# Fitting a nanobody to a helix and a proline-rich loop

How does a binder grip a surface that is part acidic helix and part proline-rich loop? Carboxylates need polar partners to replace the water they give up, while prolines offer nonpolar rings and cannot donate backbone hydrogen bonds. Both occur side by side on our target, a phage tail assembly chaperone-like domain-containing protein from Desulfovibrio.

Target sequence: MSCHVLCNAAGDIEMWDAQPFPGSTLVDYEVVRGWDGKPYKAGEEPPRPVEAFFEALRASRDARLAATDKYMLADYPISEDNLALVKEYRAALRDLPEQPGAPWDGGGEVTPWPIMPEV

Starting nanobody (VHH) sequence: QVQLVESGGGLVQPGGSLRLSCAASGFYFLAFIMYWVRQPPGKGLEWVSGIAPGGHLTIYADSVEGRFTIIRDNDKKMVYLQMTSLKTEDTAVYYCAKGGFSSSEYGFDYEGQGTQVTVSS

The predicted pose of the binder on its target:
Amino acid sequence: MSCHVLCNAAGDIEMWDAQPFPGSTLVDYEVVRGWDGKPYKAGEEPPRPVEAFFEALRASRDARLAATDKYMLADYPISEDNLALVKEYRAALRDLPEQPGAPWDGGGEVTPWPIMPEV
Amino acid sequence: QVQLVESGGGLVQPGGSLRLSCAASGFYFLAFIMYWVRQPPGKGLEWVSGIAPGGHLTIYADSVEGRFTIIRDNDKKMVYLQMTSLKTEDTAVYYCAKGGFSSSEYGFDYEGQGTQVTVSS
Repeated sequence: MSCHVLCNAAGDIEMWDAQPFPGSTLVDYEVVRGWDGKPYKAGEEPPRPVEAFFEALRASRDARLAATDKYMLADYPISEDNLALVKEYRAALRDLPEQPGAPWDGGGEVTPWPIMPEV
Repeated sequence: QVQLVESGGGLVQPGGSLRLSCAASGFYFLAFIMYWVRQPPGKGLEWVSGIAPGGHLTIYADSVEGRFTIIRDNDKKMVYLQMTSLKTEDTAVYYCAKGGFSSSEYGFDYEGQGTQVTVSS
């Protein structure tokens, strides 16, 4: 497979396209975006940093848990029904890193976040 | 009490279509990823599909991708599996499952009786 690329002086790909464009060079490989959003020759993209994505997922999950800590206080004015919803939401958050497909995008828009109940 | 009630199974010919339904109650539906899993005759459970609480992320086993579509209706607390281009190897009991604190084997809970799908000429 082939495409047209423009590289900087260090050899990094800056632009690419299926069609020629000013300054481009025809190459005998395809260009893909790595997990970091940068272009690479197909097969040379850096490996997905699964550990770093789990760290980011857990950090985002912990922030979401912390936003609901107030509802767990014994004297917080919340109905029994709403407290039960918040407890289930928190349980789903705690289990999220153990679900099939984790860590997704590390807590971004692709991550299947539980939806916070209206309390 | 968590309840998941599956329906919509039946006998179809290869190439046919079915739509399975799952009615959920007894838990906060919007907290959980929902799954379809299946048990072919004489085999263990096989994960089929999953859908995020928001409904915009769907994932599929390789064997069903392109043929099955998972849908959730959060207002009605329903999960659906639209199956097309059915094959004899799709024959199984299909279960709806919620993600979360299940047994450690799978990371999800299934509670219903399931619904039988039989694909036979």

All structures and binding outcomes here are computed predictions, with no experiment behind them. Residues are numbered sequentially along each chain, without an antibody numbering scheme. Each design in this ranked series makes one or two swaps in the incumbent, the best design so far, and is compared with it.

## The first binding loop and the target helix

Adding F27M and F32Y to the starting binder is predicted to make binding tighter. Binder Phe32 rests against target Ala92, and tyrosine keeps that contact while forming a hydrogen bond to target Glu88. Met27, like Phe27, only grazes Glu88. A hydroxyl meeting a carboxylate is a plausible source of the gain, but the swaps arrive together and neither can claim it alone. Both enter the incumbent.

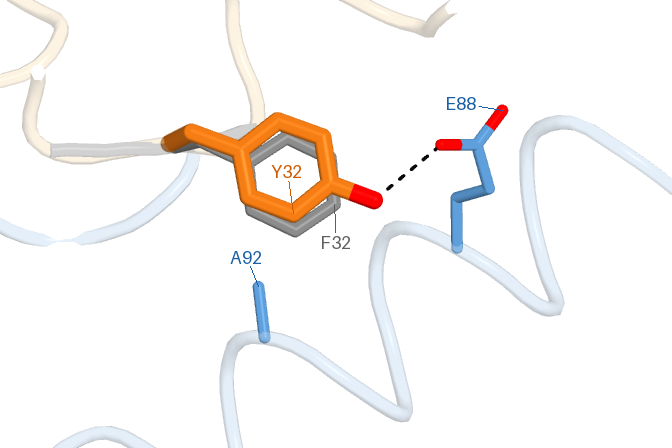
F32Y beside target Glu88 and Ala92, with the old binder overlaid on the new pose, the old side chain in gray, the new one in orange and target residues in blue. In every panel, a dashed line is a polar contact in that particular model; the description keeps to bonds found in a majority of the models.

The M27K variant is expected to bind far more weakly than the incumbent. Binder Met27 makes only marginal contact with target Glu88, yet with lysine the complex cannot be modelled reliably. A positive charge near a glutamate looks attractive on paper, and the contacts do not explain the loss. Met27 stays.

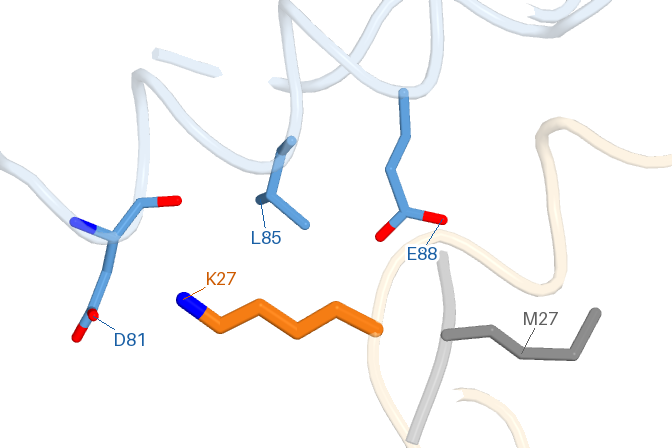
M27K overlaid on the earlier design's pose, near target Asp81, Leu85 and Glu88.

## The rim of the interface

For mutant Y106R, predicted binding is roughly preserved. Binder Tyr106 brushes target Glu98, and arginine finds no lasting partner on the target. Opposite charges evidently need more than proximity to form a useful salt bridge. The incumbent keeps Tyr106.

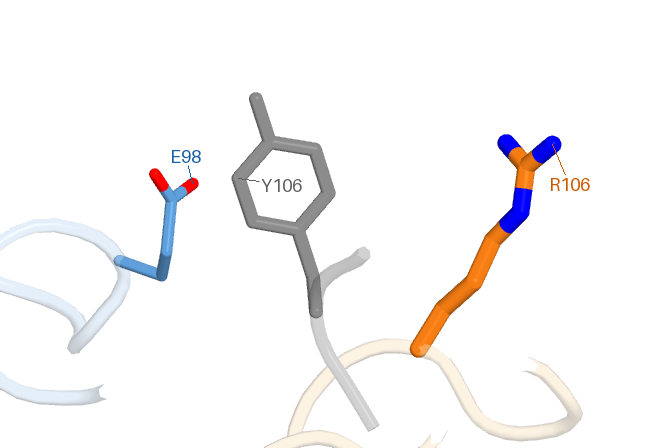
Y106R near target Glu98.

With G54P, modelled binding holds about steady. Binder Gly54 lies at the edge of target Ile115, and proline lightly touches both Ile115 and Trp113. Meanwhile, binder Pro53 loses its packing against target Pro114, and binder His56 loses a hydrogen bond to the backbone of target Glu109. Any benefit from a stiffer turn may be offset by these losses. The swap is not kept.

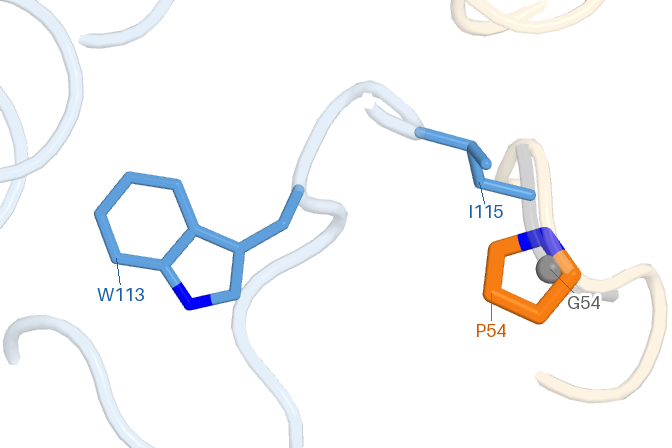
G54P beside target Trp113 and Ile115.

## Side chains facing the helix and loop

In the Y28H, A31V variant, the predicted hold on the target is far weaker than the incumbent's. Binder Tyr28 lies against target Leu85, Glu88, Ile115 and Pro117, bridging helix and loop. Its backbone hydrogen-bonds to Glu88, and its hydroxyl to the backbone of Ile115. Binder Ala31 sits just within reach of target Glu88, Tyr89, Ala92, Pro114 and Ile115.

Histidine may be too short to make the bridge, or valine may crowd its surroundings. The variant gives no trustworthy structure to check either idea against, and both swaps are dropped.

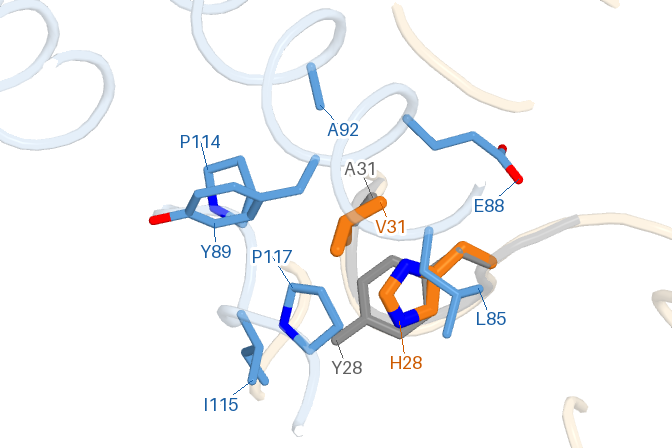
Y28H and A31V overlaid on the earlier design's pose, among target Leu85, Glu88, Tyr89, Ala92, Pro114, Ile115 and Pro117.

Against the incumbent, Y35W with A52K is predicted to lose heavily on binding. Binder Tyr35 hydrogen-bonds to target Gln99 and leans on target Pro100, while binder Ala52 sits against target Pro112. Both replacements are larger, and lysine brings a charge to a nonpolar contact. Either could disrupt the fit, though the variant's placement is too uncertain to say. Neither is kept.

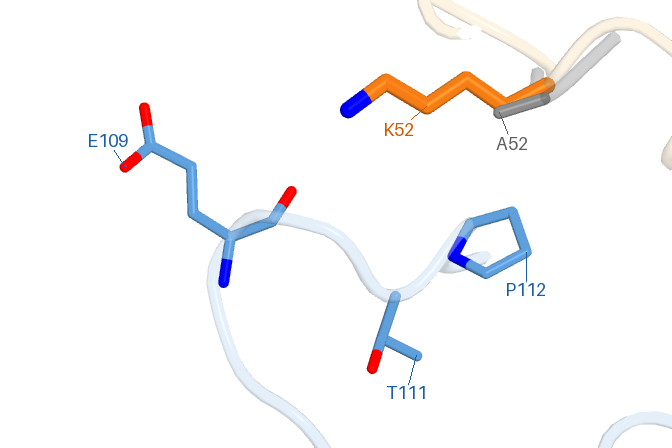
A52K near target Glu109, Thr111 and Pro112.

Adding Y32K and I59V is expected to make binding much weaker. Lysine removes the binder's phenol ring, which covers target Ala92 and hydrogen-bonds to Glu88, whereas binder Ile59 only skims target Pro100. That makes Y32K the likelier culprit, but the swaps are not separated and no dependable complex emerges. The incumbent stands.

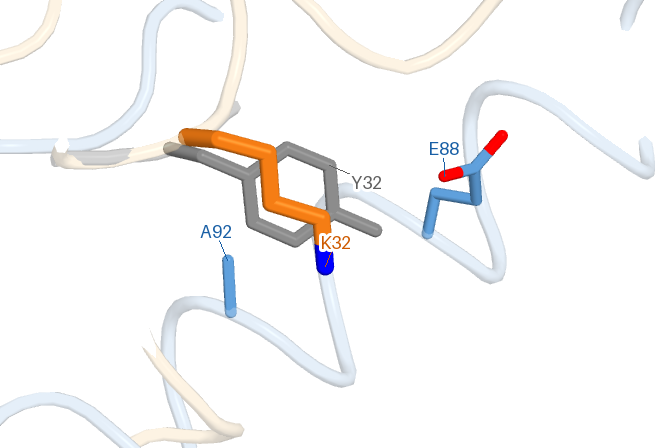
Y32K overlaid on the earlier design's pose, beside target Glu88 and Ala92.

## The third binding loop at the helix end

The G100S variant is expected to bind more strongly than the incumbent. Binder Ser100 has the same faint contact with target Asp95 and Gln99 as glycine, so the contacts offer no explanation. One possibility is that serine restricts a flexible backbone, reducing the cost of ordering the loop on binding. Ser100 is carried forward.

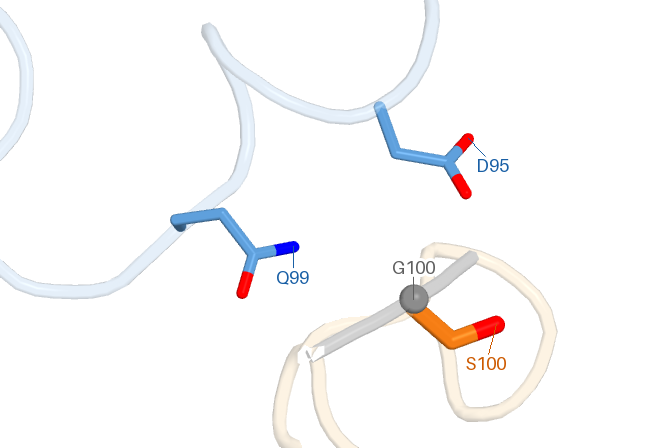
G100S near target Asp95 and Gln99.

For mutant S100N, predicted binding is diminished. Asparagine also only grazes target Asp95 and Gln99. Its larger amide may be harder to accommodate, and it gains no hydrogen bond to the target in return. The incumbent keeps Ser100.

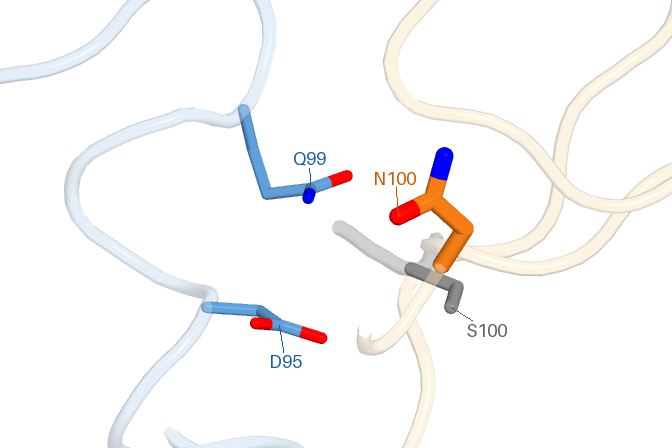
S100N near target Asp95 and Gln99.

## Along the proline-rich stretch

With P53T, computed binding deteriorates sharply. Binder Pro53 nestles against target Pro112, Pro114 and Ile115, while the threonine variant has no convincing bound arrangement. Proline supplies a nonpolar ring and a constrained backbone, and this patch probably benefits from both. Pro53 stays.

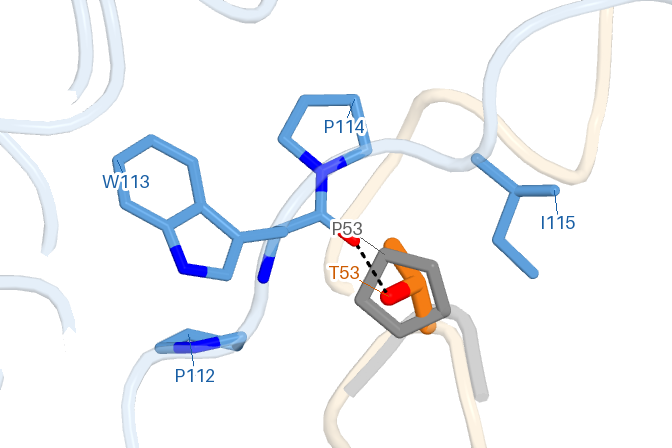
P53T beside target Pro112, Trp113, Pro114 and Ile115.

In the Y28N, F101S variant, the modelled association is far weaker than in the incumbent. Asparagine removes the ring with which binder Tyr28 spans target Leu85 and Pro117. Serine removes the ring that binder Phe101 lays against target Asp95 and Glu98. The new contacts cannot be assigned with confidence, and this design alone cannot divide the blame. Both swaps are set aside.

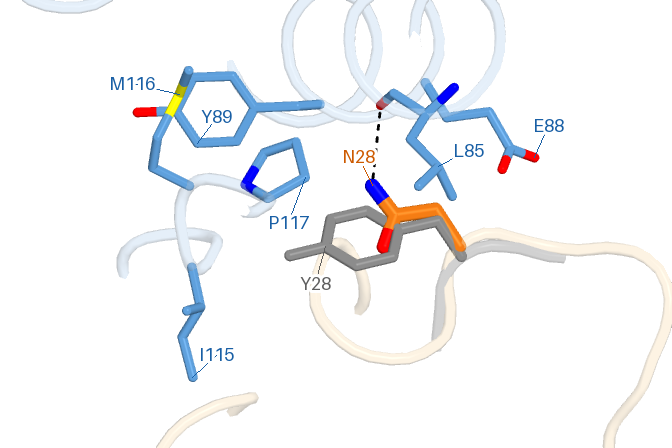
Y28N among target Leu85, Glu88, Tyr89, Ile115, Met116 and Pro117.

Against the incumbent, Y28W likely loses on predicted binding. Tryptophan keeps the packing against target Leu85, Glu88 and Pro117, along with the hydrogen bonds to Glu88 and the Ile115 backbone. However, it no longer packs against Ile115, and binder Pro53 slips off target Pro114. The larger ring seems to do much of tyrosine's job with a poorer fit, so Tyr28 remains.

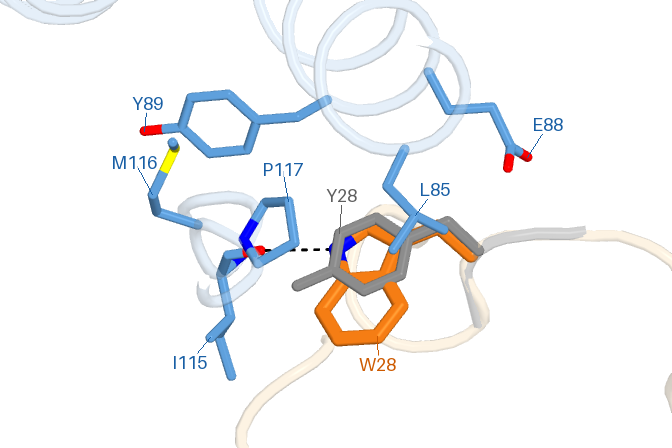
Y28W among target Leu85, Glu88, Tyr89, Ile115, Met116 and Pro117.

Adding H56R to the binder is predicted to make binding weaker. Binder His56 hydrogen-bonds to the backbone of target Glu109, Val110 and Thr111 and rests against Val110. Arginine makes no persistent contact, and binder Pro53 again loses target Pro114. Despite the nearby acid, this spot appears to suit a compact ring that can engage the main chain. His56 is retained.

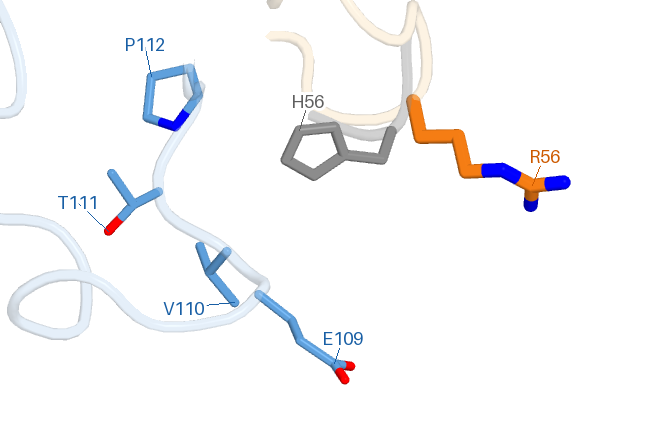
H56R beside target Glu109, Val110, Thr111 and Pro112.

## Where the helix meets the loop

The Y35H, F101Y variant is predicted to bind more strongly than the incumbent. Binder His35 preserves the hydrogen bond to target Gln99 and the contact with target Pro100. Binder Tyr101, like phenylalanine, lies against target Asp95 and Glu98 and bonds to Asp95 through its backbone.

The gains appear elsewhere, as binder Tyr32, Trp47 and Leu57 settle against target Glu88, Pro100 and Trp104, respectively. This suggests a snugger overall seating, which cannot be assigned to either swap alone. Both join the incumbent.

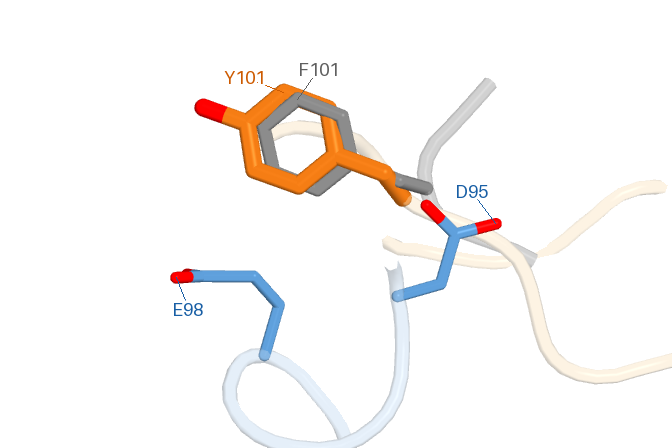
F101Y beside target Asp95 and Glu98.

For mutant Y101S, predicted binding is enhanced. Binder Ser101 gives up the ring's packing but keeps the backbone hydrogen bond to target Asp95 and adds one from its hydroxyl. A small donor apparently suits this carboxylate better than an aromatic ring, even though binder Tyr28 loses its packing against target Ile115. Ser101 is adopted. The result also points to Y28N as the likelier problem in the earlier pairing with F101S, although the background differs.

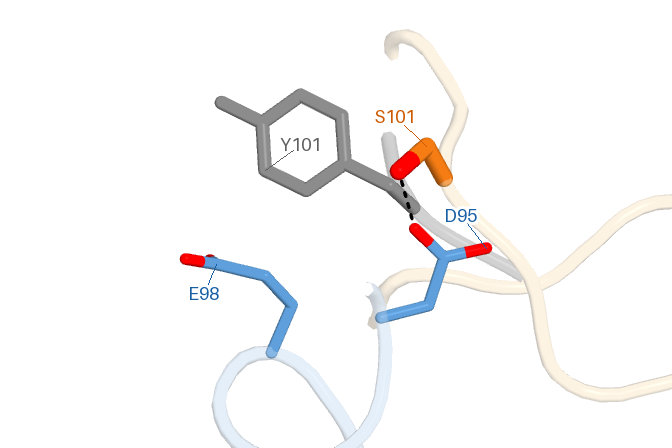
Y101S beside target Asp95 and Glu98.

With P53G and S100F, modelled binding deteriorates. Binder Pro53 covers target Pro112 through Ile115, whereas glycine scarcely reaches Ile115. Binder Phe100 gains packing against target Glu98 and a backbone hydrogen bond to Gln99, and binder Ser102 also bonds to Glu98. In exchange, binder Ser101 and Gly107 lose their backbone bonds to target Asp95 and Gln99, respectively. Losing the proline may outweigh the gains, consistent with P53T, but phenylalanine could also contribute. Neither swap is kept.

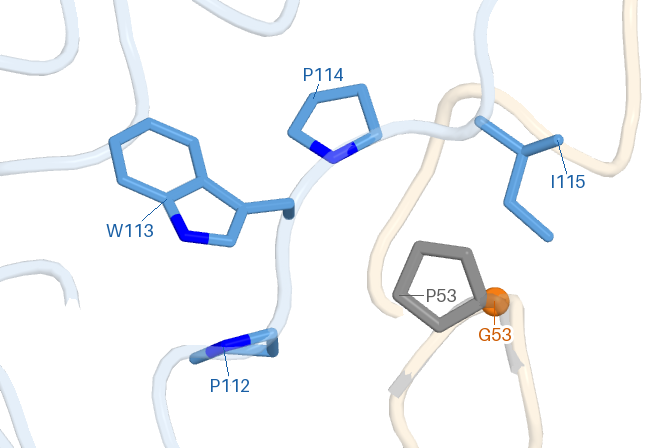
P53G beside target Pro112, Trp113, Pro114 and Ile115.

In the G54D, S100P variant, the predicted grip on the target is stronger than the incumbent's. Binder Asp54, like glycine, only brushes target Ile115. Where Ser100 made little contact, binder Pro100 presses against target Gln99 and the target's own Pro100, and its backbone hydrogen-bonds to Gln99.

The surrounding network shifts too. Binder Ser102 now bonds to target Asp95 through both backbone and side chain. The backbone bonds from binder Ser101 to Asp95 and binder Gly107 to Gln99 disappear, as does the bond from binder His56 to the backbone of target Thr111. Proline may hold the loop in a well-fitting shape, but its effect is not isolated from that of Asp54. Both swaps are kept.

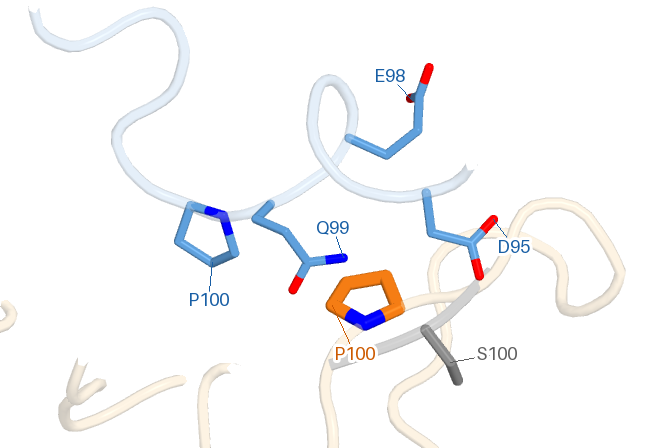
S100P beside target Asp95, Glu98, Gln99 and Pro100.

## The interface as a whole

The best design of the series carries F27M, F32Y, Y35H, G54D, G100P and F101S relative to the start. It is predicted to bind far better than the starting nanobody, and its interface is modelled with confidence.

Its sequence: QVQLVESGGGLVQPGGSLRLSCAASGMYFLAYIMHWVRQPPGKGLEWVSGIAPDGHLTIYADSVEGRFTIIRDNDKKMVYLQMTSLKTEDTAVYYCAKGPSSSSEYGFDYEGQGTQVTVSS

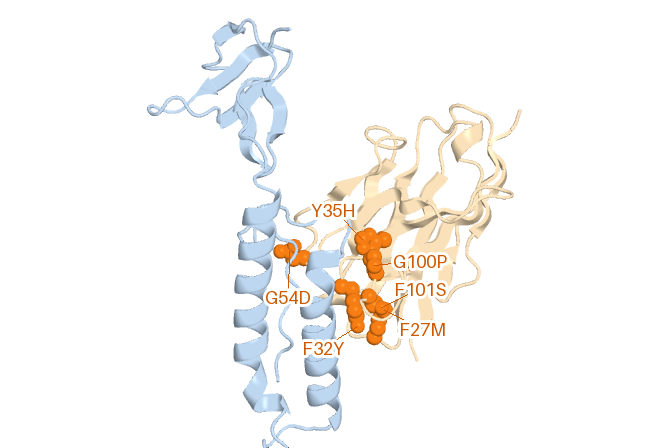
The whole final complex, with the target in pale blue, the binder in pale orange and side chains that differ from the start as orange spheres.

Along the target helix, the predictions favor aromatic rings that also form hydrogen bonds. Binder Tyr28 links target Leu85 and Glu88 to the Ile115 backbone and Pro117, while binder Tyr32 covers Ala92 and bonds to Glu88.

Along the proline-rich stretch, they favor close nonpolar packing and recognition of the main chain. Binder Ile33, Ala52, Pro53 and Leu57 surround target Pro112, binder Leu30 pairs backbone to backbone with Ile115, and binder His56 bonds to the backbone of Glu109 and Val110.

Where helix meets loop, the favored arrangement has binder His35 bonding to target Gln99 and joining Trp47, Ile59 and Phe108 around target Pro100. It places a compact residue, serine or proline, at binder position 100, followed by serines that can offer a hydroxyl to target Asp95.

The predictions argue against replacing binder Tyr28, Pro53 or His56, and against asparagine at position 100. Paired swaps give a more tentative warning about extra bulk at positions 35 and 52. Finally, the target's acids are a poor reason to add positive charge: none of the designs that introduce lysine or arginine improves predicted binding.